# A helical minibinder on the surface of SixA

The binder covers a patch of the bacterial phosphohistidine phosphatase SixA where strands, loops and parts of helices meet. Leucine, valine and aromatic side chains make much of this surface nonpolar, while several arginines add positive charge.

Target sequence: MDLILWRHAEAEDALPGSSDLDRRLTPKGKAGAREVAAWLSVRIPGRYVLLSSPAVRARETARFLRPDPVIEPALSTATTPSAFLSVTGWPDRRETVVAVGHQPTLGEVAALILTGERFPWVIRKGALWWFRIRPEKGEGPVLRAVLSPETVSSLP

Starting binder sequence: SEEEFERMLRIMEKVYRRIKEVGKEDDGDDEYSIKVLKEVLKQLFENLSEEEIEYFVKRLRERI

The two are predicted to dock like this:
Amino acid sequence: MDLILWRHAEAEDALPGSSDLDRRLTPKGKAGAREVAAWLSVRIPGRYVLLSSPAVRARETARFLRPDPVIEPALSTATTPSAFLSVTGWPDRRETVVAVGHQPTLGEVAALILTGERFPWVIRKGALWWFRIRPEKGEGPVLRAVLSPETVSSLP
Amino acid sequence: SEEEFERMLRIMEKVYRRIKEVGKEDDGDDEYSIKVLKEVLKQLFENLSEEEIEYFVKRLRERI
Repeated sequence: MDLILWRHAEAEDALPGSSDLDRRLTPKGKAGAREVAAWLSVRIPGRYVLLSSPAVRARETARFLRPDPVIEPALSTATTPSAFLSVTGWPDRRETVVAVGHQPTLGEVAALILTGERFPWVIRKGALWWFRIRPEKGEGPVLRAVLSPETVSSLP
Repeated sequence: SEEEFERMLRIMEKVYRRIKEVGKEDDGDDEYSIKVLKEVLKQLFENLSEEEIEYFVKRLRERI
């Protein structure tokens, strides 16, 4: 199974009288999401599951990769690492899963996968962390890639 | 402090071992594994200089 954790790109501040969930991407956030999505689209298999938080900024980020993300409440701003991992099917799902979500949960999930502990790691806006696990081979998780909008052009 | 630095090295050693599995596959080599490790360090630790990152990489490679 491959799991790609993707933090939504940079978003506008909430306007007075509007919901935090309705915050849209900035022009810079859109440009960064486009670049990360382009990098990802040529490297993932042709068939994959795209999950998104219901937040507008997460859905807008996901749509740079594919127009029809599956909306998953368990990826929301109010989730836990356990609920997040459960909805992705890690480590037992066969498909590649791309999951667009938020801090602090994404950083805690990454730390939990790699170390077994819930460290409050930083995943930057628009950045992604790509994991693989092969439980049938008895292998532990592998960290395949980490990139951000700022560094996407410097990776192979 | 030295204790905090050593604890951080132990945590990053676990991370580096999980990156090196990619370097043994067709989709990466040792050079690629080091690039991934540097990106992890840049994300987790703000304001590291290129020289500090190289020092971290050297210390981690010595532990494996």

Binder helix 1 runs past target F119, W121 and L114 to the strand holding V142, L143 and R144. Helix 2 lies against target R124, W129 and V146. All structures and changes in binding described here are predictions, not measurements. Each mutant is made from the current lead, the best design so far, and compared with it.

## The interface helices

What happens with M12Y, in binder helix 1?

Result: The predicted effect is strongly negative. Tyrosine rests against target W121, as methionine does. Elsewhere, binder K20 and L44 gain contacts, while binder K14 and Q43 lose theirs with target T115 and V146. The rigid ring may shift the helix where a flexible methionine can adapt.

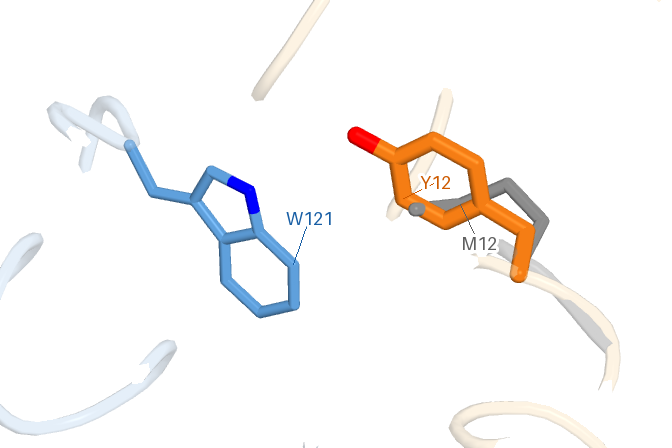
M12Y beside target W121, with the old side chain gray, the new one orange and target residues blue. In every panel, a dashed line is a polar contact in that particular model; the text follows the consensus of the predictions, so the two can differ.

How does I19T, further along helix 1, fare?

Result: It is predicted to weaken binding greatly. Both side chains touch target L143, but binder V15 loses target W121. Threonine is smaller and carries a hydroxyl, which probably suits a leucine neighbour poorly.

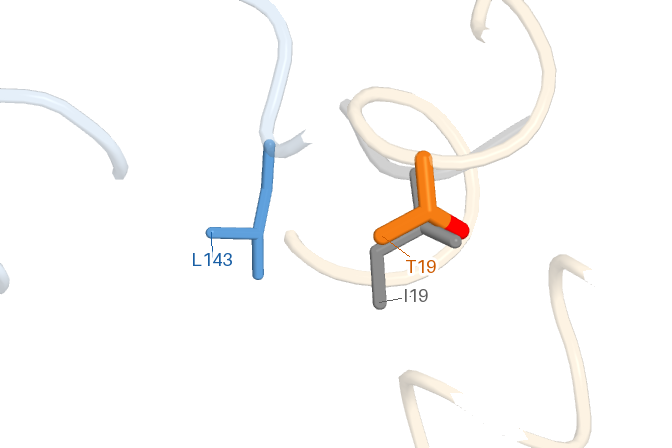
I19T beside target L143.

What about I19M at the same position?

Result: The predicted effect is negative. Where isoleucine sits against target L143, methionine only grazes V142 and L143, and contacts shift along the helix. Taken with threonine, this suggests that the site needs isoleucine's shape as well as its nonpolar character.

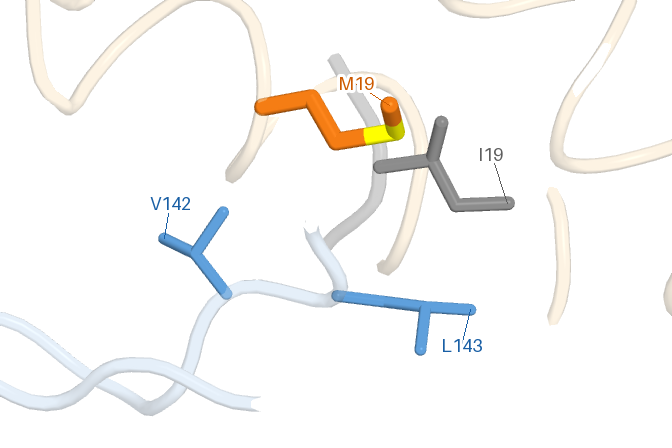
I19M with target V142 and L143.

What comes of pairing R18W in helix 1 with Q43L in helix 2?

Result: The pair is predicted to weaken binding sharply. In the current lead, R18 touches target L114, G140 and P141 and shares a backbone hydrogen bond with L143. Binder Q43 meets target R124 and V146 and hydrogen-bonds to W129. The mutant cannot be placed reliably on the target, so its contacts are unknown, and neither replacement can be blamed alone.

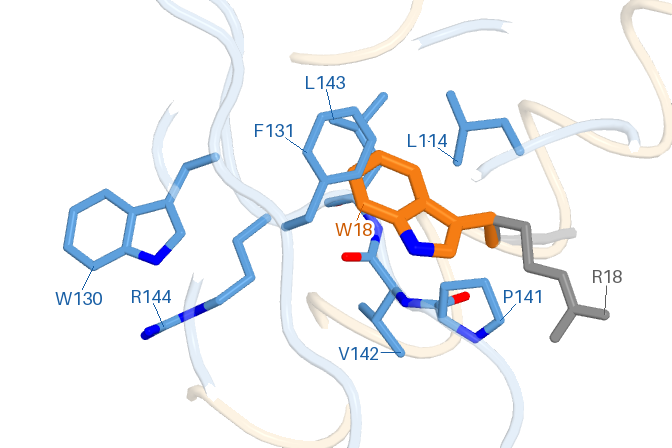
R18W laid onto the earlier design's pose, near target L114, P141 and L143.

What does K35F do in helix 2?

Result: Predicted binding is about the same. Lysine has no stable partner, whereas phenylalanine reaches target T151 and L155. Binder Q43 also loses its hydrogen bond to target W129. The added nonpolar contact brings no net benefit, and the replacement is not kept.

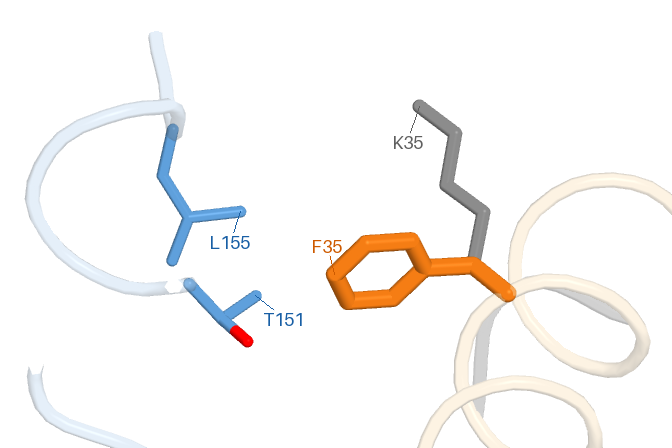
K35F with target T151 and L155.

How does helix 2 respond to V40I and Q43I together?

Result: The predicted effect is large and negative. Binder V40 normally nestles against target W129 and V146, which Q43 also contacts, but the mutant has no dependable bound arrangement. Two branched isoleucines might crowd this shared patch, though their effects cannot be separated.

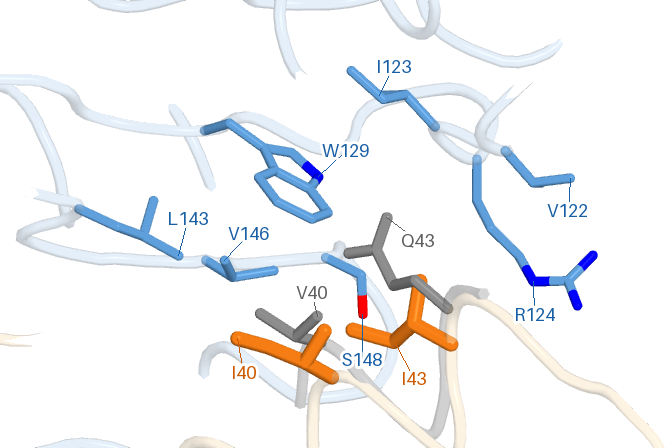
V40I and Q43I near target R124, W129 and V146.

What if E39D shortens an acidic side chain in helix 2?

Result: The predicted effect is neutral. Glutamate touches target V146, L147 and T151 and hydrogen-bonds to T151, while aspartate keeps only V146. Binder Q43 trades its bond to target W129 for a backbone bond to R124. Glutamate's longer reach appears dispensable.

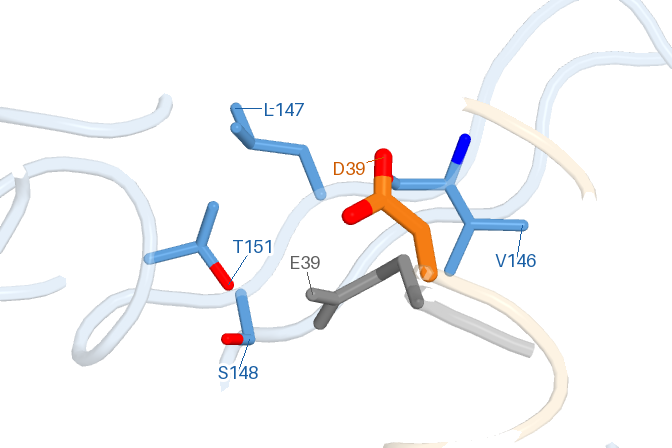
E39D with target V146, L147, S148 and T151.

And if E39L makes that position nonpolar?

Result: Predicted binding again holds level. Leucine touches target V146, T151 and L155 but cannot form glutamate's hydrogen bond, and binder Q43 loses its bond to target W129. All three side chains tried here reach target V146, which may matter more than their charge.

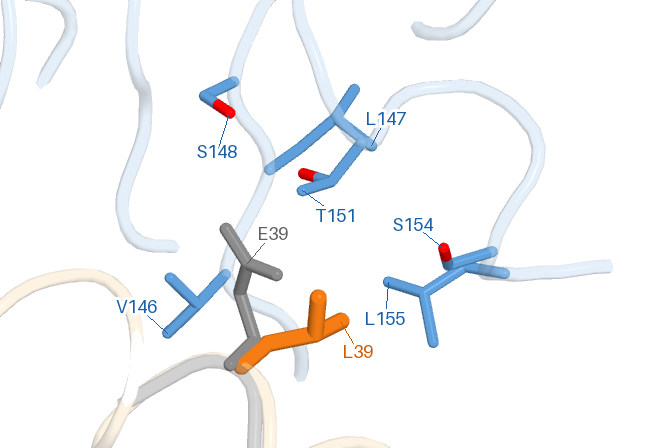
E39L near target V146, T151 and L155.

What follows from L44V, at the end of helix 2?

Result: It is predicted to strengthen binding, and this mutant replaces the starting design as the current lead. Valine keeps leucine's contacts with target W121 and W129. Binder E46 now reaches target V122, while binder Q43 leaves target V146. The shorter side chain may let this end of the helix settle closer to the tryptophans.

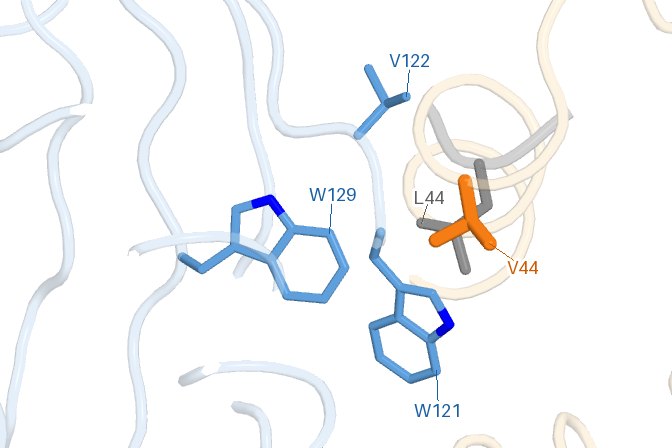
L44V with target W121, V122 and W129.

## The edges of the interface

How does E46P, in the loop after helix 2, compare?

Result: There is essentially no predicted change. Proline takes over glutamate's contact with target V122. Binder Y32 gains target P156, and binder K42 loses its backbone hydrogen bond to target R124. The loop seems to tolerate a stiffer, uncharged residue.

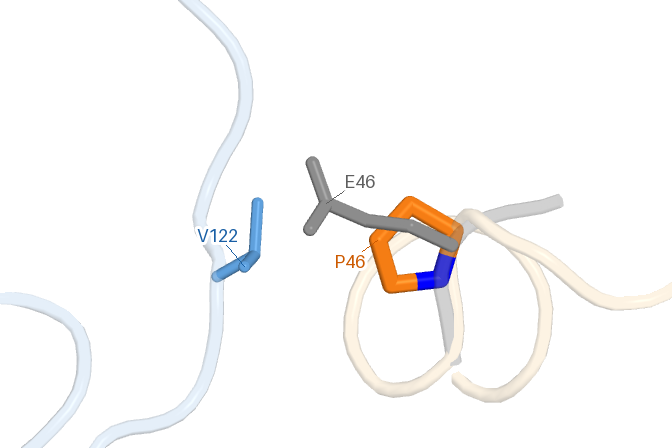
E46P beside target V122.

What is the effect of E25Q, near the end of helix 1?

Result: The predicted effect is neutral. Glutamate forms salt bridges with target R132 and R134 but also lies near the negative E139. Glutamine only brushes these residues and target V142. Removing the charge may give up attraction and relieve repulsion in similar measure.

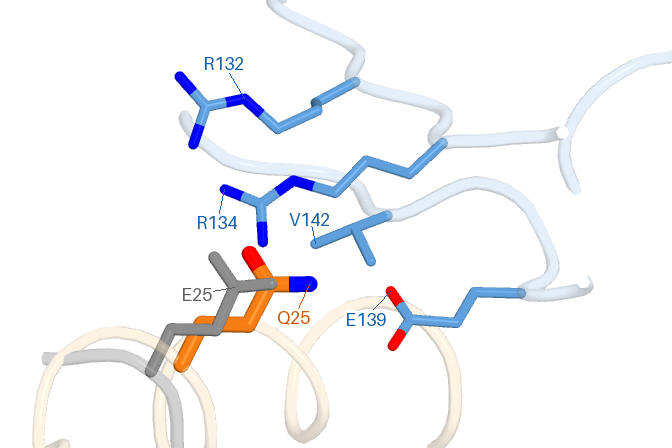
E25Q with target R132, R134, E139 and V142.

Back in the loop, what does E46D do?

Result: Predicted binding stays about where it is. The shorter aspartate loses glutamate's hold on target V122 and finds no lasting substitute, which suggests that this contact contributes little.

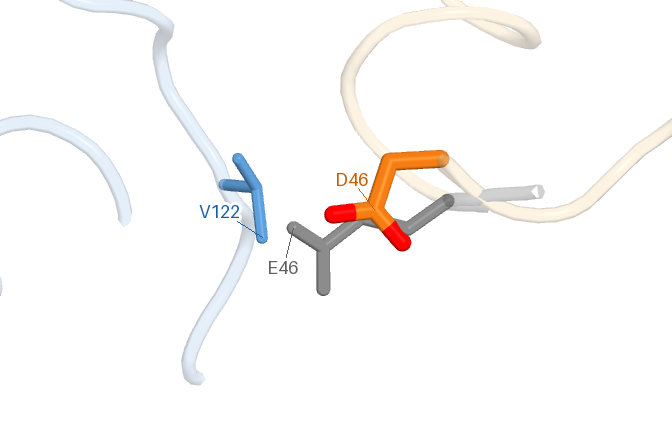
E46D near target V122.

## Helix 1 and the loops

What happens when R18L in helix 1 comes with G28R in the following loop?

Result: The predicted effect is positive, and both replacements join L44V in the current lead. Leucine keeps the contact with target L114 and the backbone bond to L143, giving up G140 and P141. Where glycine has no regular partner, binder R28 hydrogen-bonds to the backbone of target R144, despite their like charges.

Binder D26 also gains a salt bridge to target R132, and binder Y32 reaches target L155 and P156, while binder V15 loses target W121. This mutant alone cannot show how the credit divides.

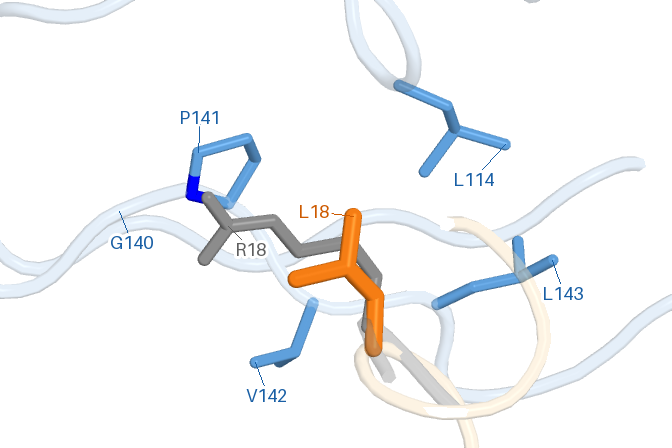
R18L with target L114, G140, P141, V142 and L143.

How does R28M fare in that loop?

Result: It is predicted to weaken binding. Methionine cannot supply arginine's hydrogen bond to the backbone of target R144 and makes no persistent contact. Binder Y32 and K35 also lose their links to target L155 and S154, respectively. A long hydrogen-bond donor here probably helps anchor the loop.

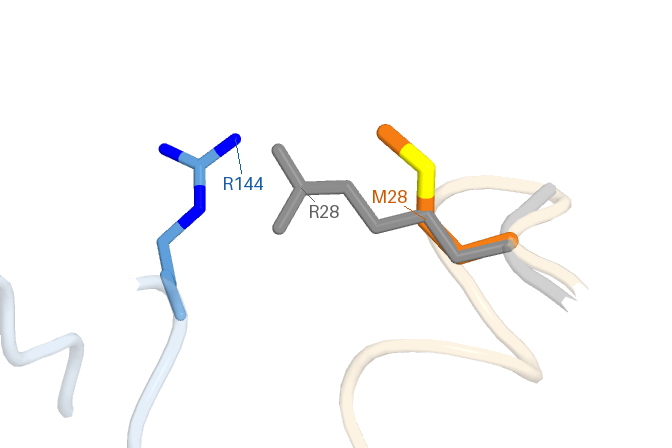
R28M near target R144.

What does L18I, a change of branching in helix 1, bring?

Result: The predicted effect is negative. Isoleucine keeps target L114 and adds V142, but the backbone hydrogen bond to L143 disappears. Binder Y32, K35 and V36 lose contacts too. Isoleucine's shape may hold the helix away from the target strand's backbone.

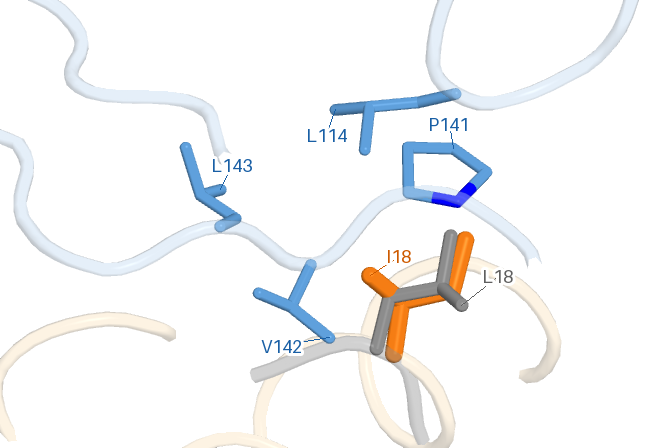
L18I with target L114, P141, V142 and L143.

What about E46Q, in the loop after helix 2?

Result: Binding is predicted to be much the same. Glutamine touches target V122 as glutamate does, and binder Q43 gains packing against target W129. The negative charge at position 46 appears unnecessary.

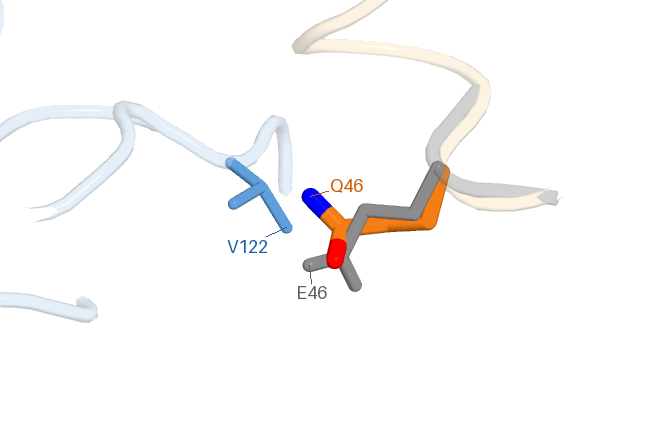
E46Q beside target V122.

How does helix 1 take L18T?

Result: The predicted effect is neutral, so leucine stays. Threonine touches target V142 instead of L114 and hydrogen-bonds to the backbone of L143. Binder R7 gains target E117 and F119, while binder E21 and D26 lose their contacts with target V142 and R132. Threonine branches near the backbone just as isoleucine does, so retaining a bond to target L143 may be what separates the two.

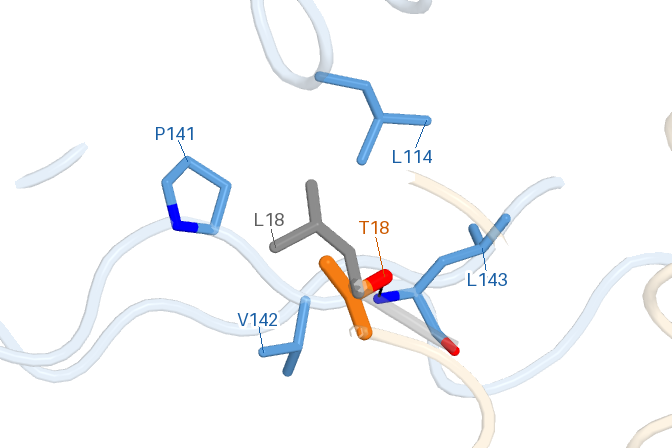
L18T with target L114, P141, V142 and L143.

What does V22A do, one turn along helix 1?

Result: It is predicted to strengthen binding and is carried forward. Alanine touches target V142 and R144, as valine does. Binder R28 now bonds to the backbone of target P156, though it also nears the positive target R43. The smaller side chain may allow a closer fit, but its unchanged partners leave the reason uncertain.

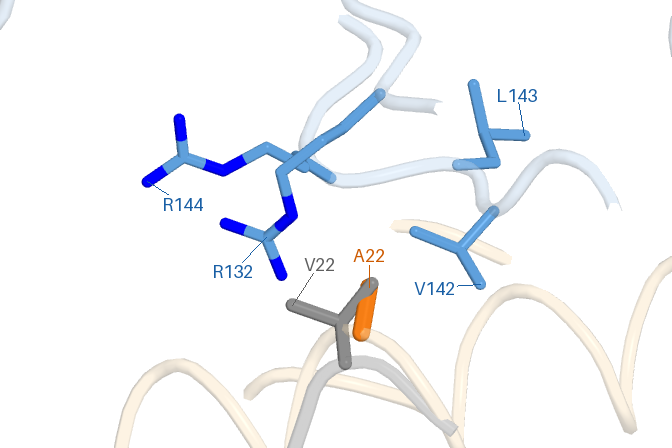
V22A with target R132, V142, L143 and R144.

## The whole interface

The best design carries R18L, V22A, G28R and L44V. Its interface is modelled with confidence, and its predicted binding is far stronger than that of the starting design.

Final binder sequence: SEEEFERMLRIMEKVYRLIKEAGKEDDRDDEYSIKVLKEVLKQVFENLSEEEIEYFVKRLRERI

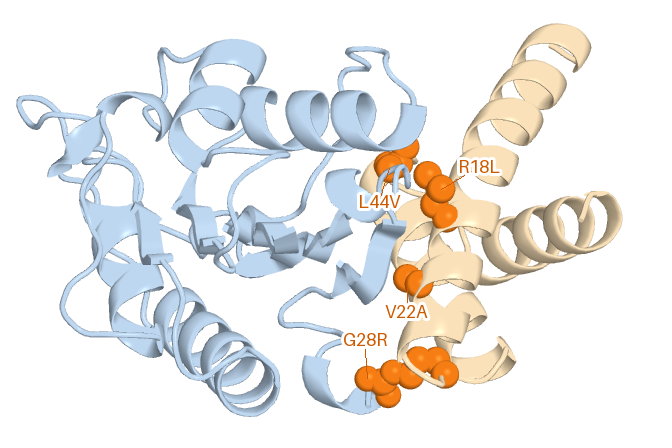
The final complex, with the target pale blue, the binder pale orange and side chains that differ from the start as orange spheres.

The predictions favor a nonpolar binder face built from modestly sized side chains. In helix 1, that means flexible M12 on target W121, branched I19 on target L143 and small A22 against target V142 and R144. Binder position 18 accepts leucine or threonine, both with a hydrogen bond to the backbone of target L143. In helix 2, V40 and V44 cover target W129, V146 and W121, with valine preferred to leucine at 44.

Around that face, the predictions favor arginine over methionine at binder position 28, where it can bond to the target backbone. Binder positions 25, 35, 39 and 46 tolerate the replacements tried. The choices to avoid are tyrosine at 12, threonine or methionine at 19, isoleucine at 18, and the pairs R18W with Q43L and V40I with Q43I. Keeping binder Q43 is prudent, although no mutant tests it alone.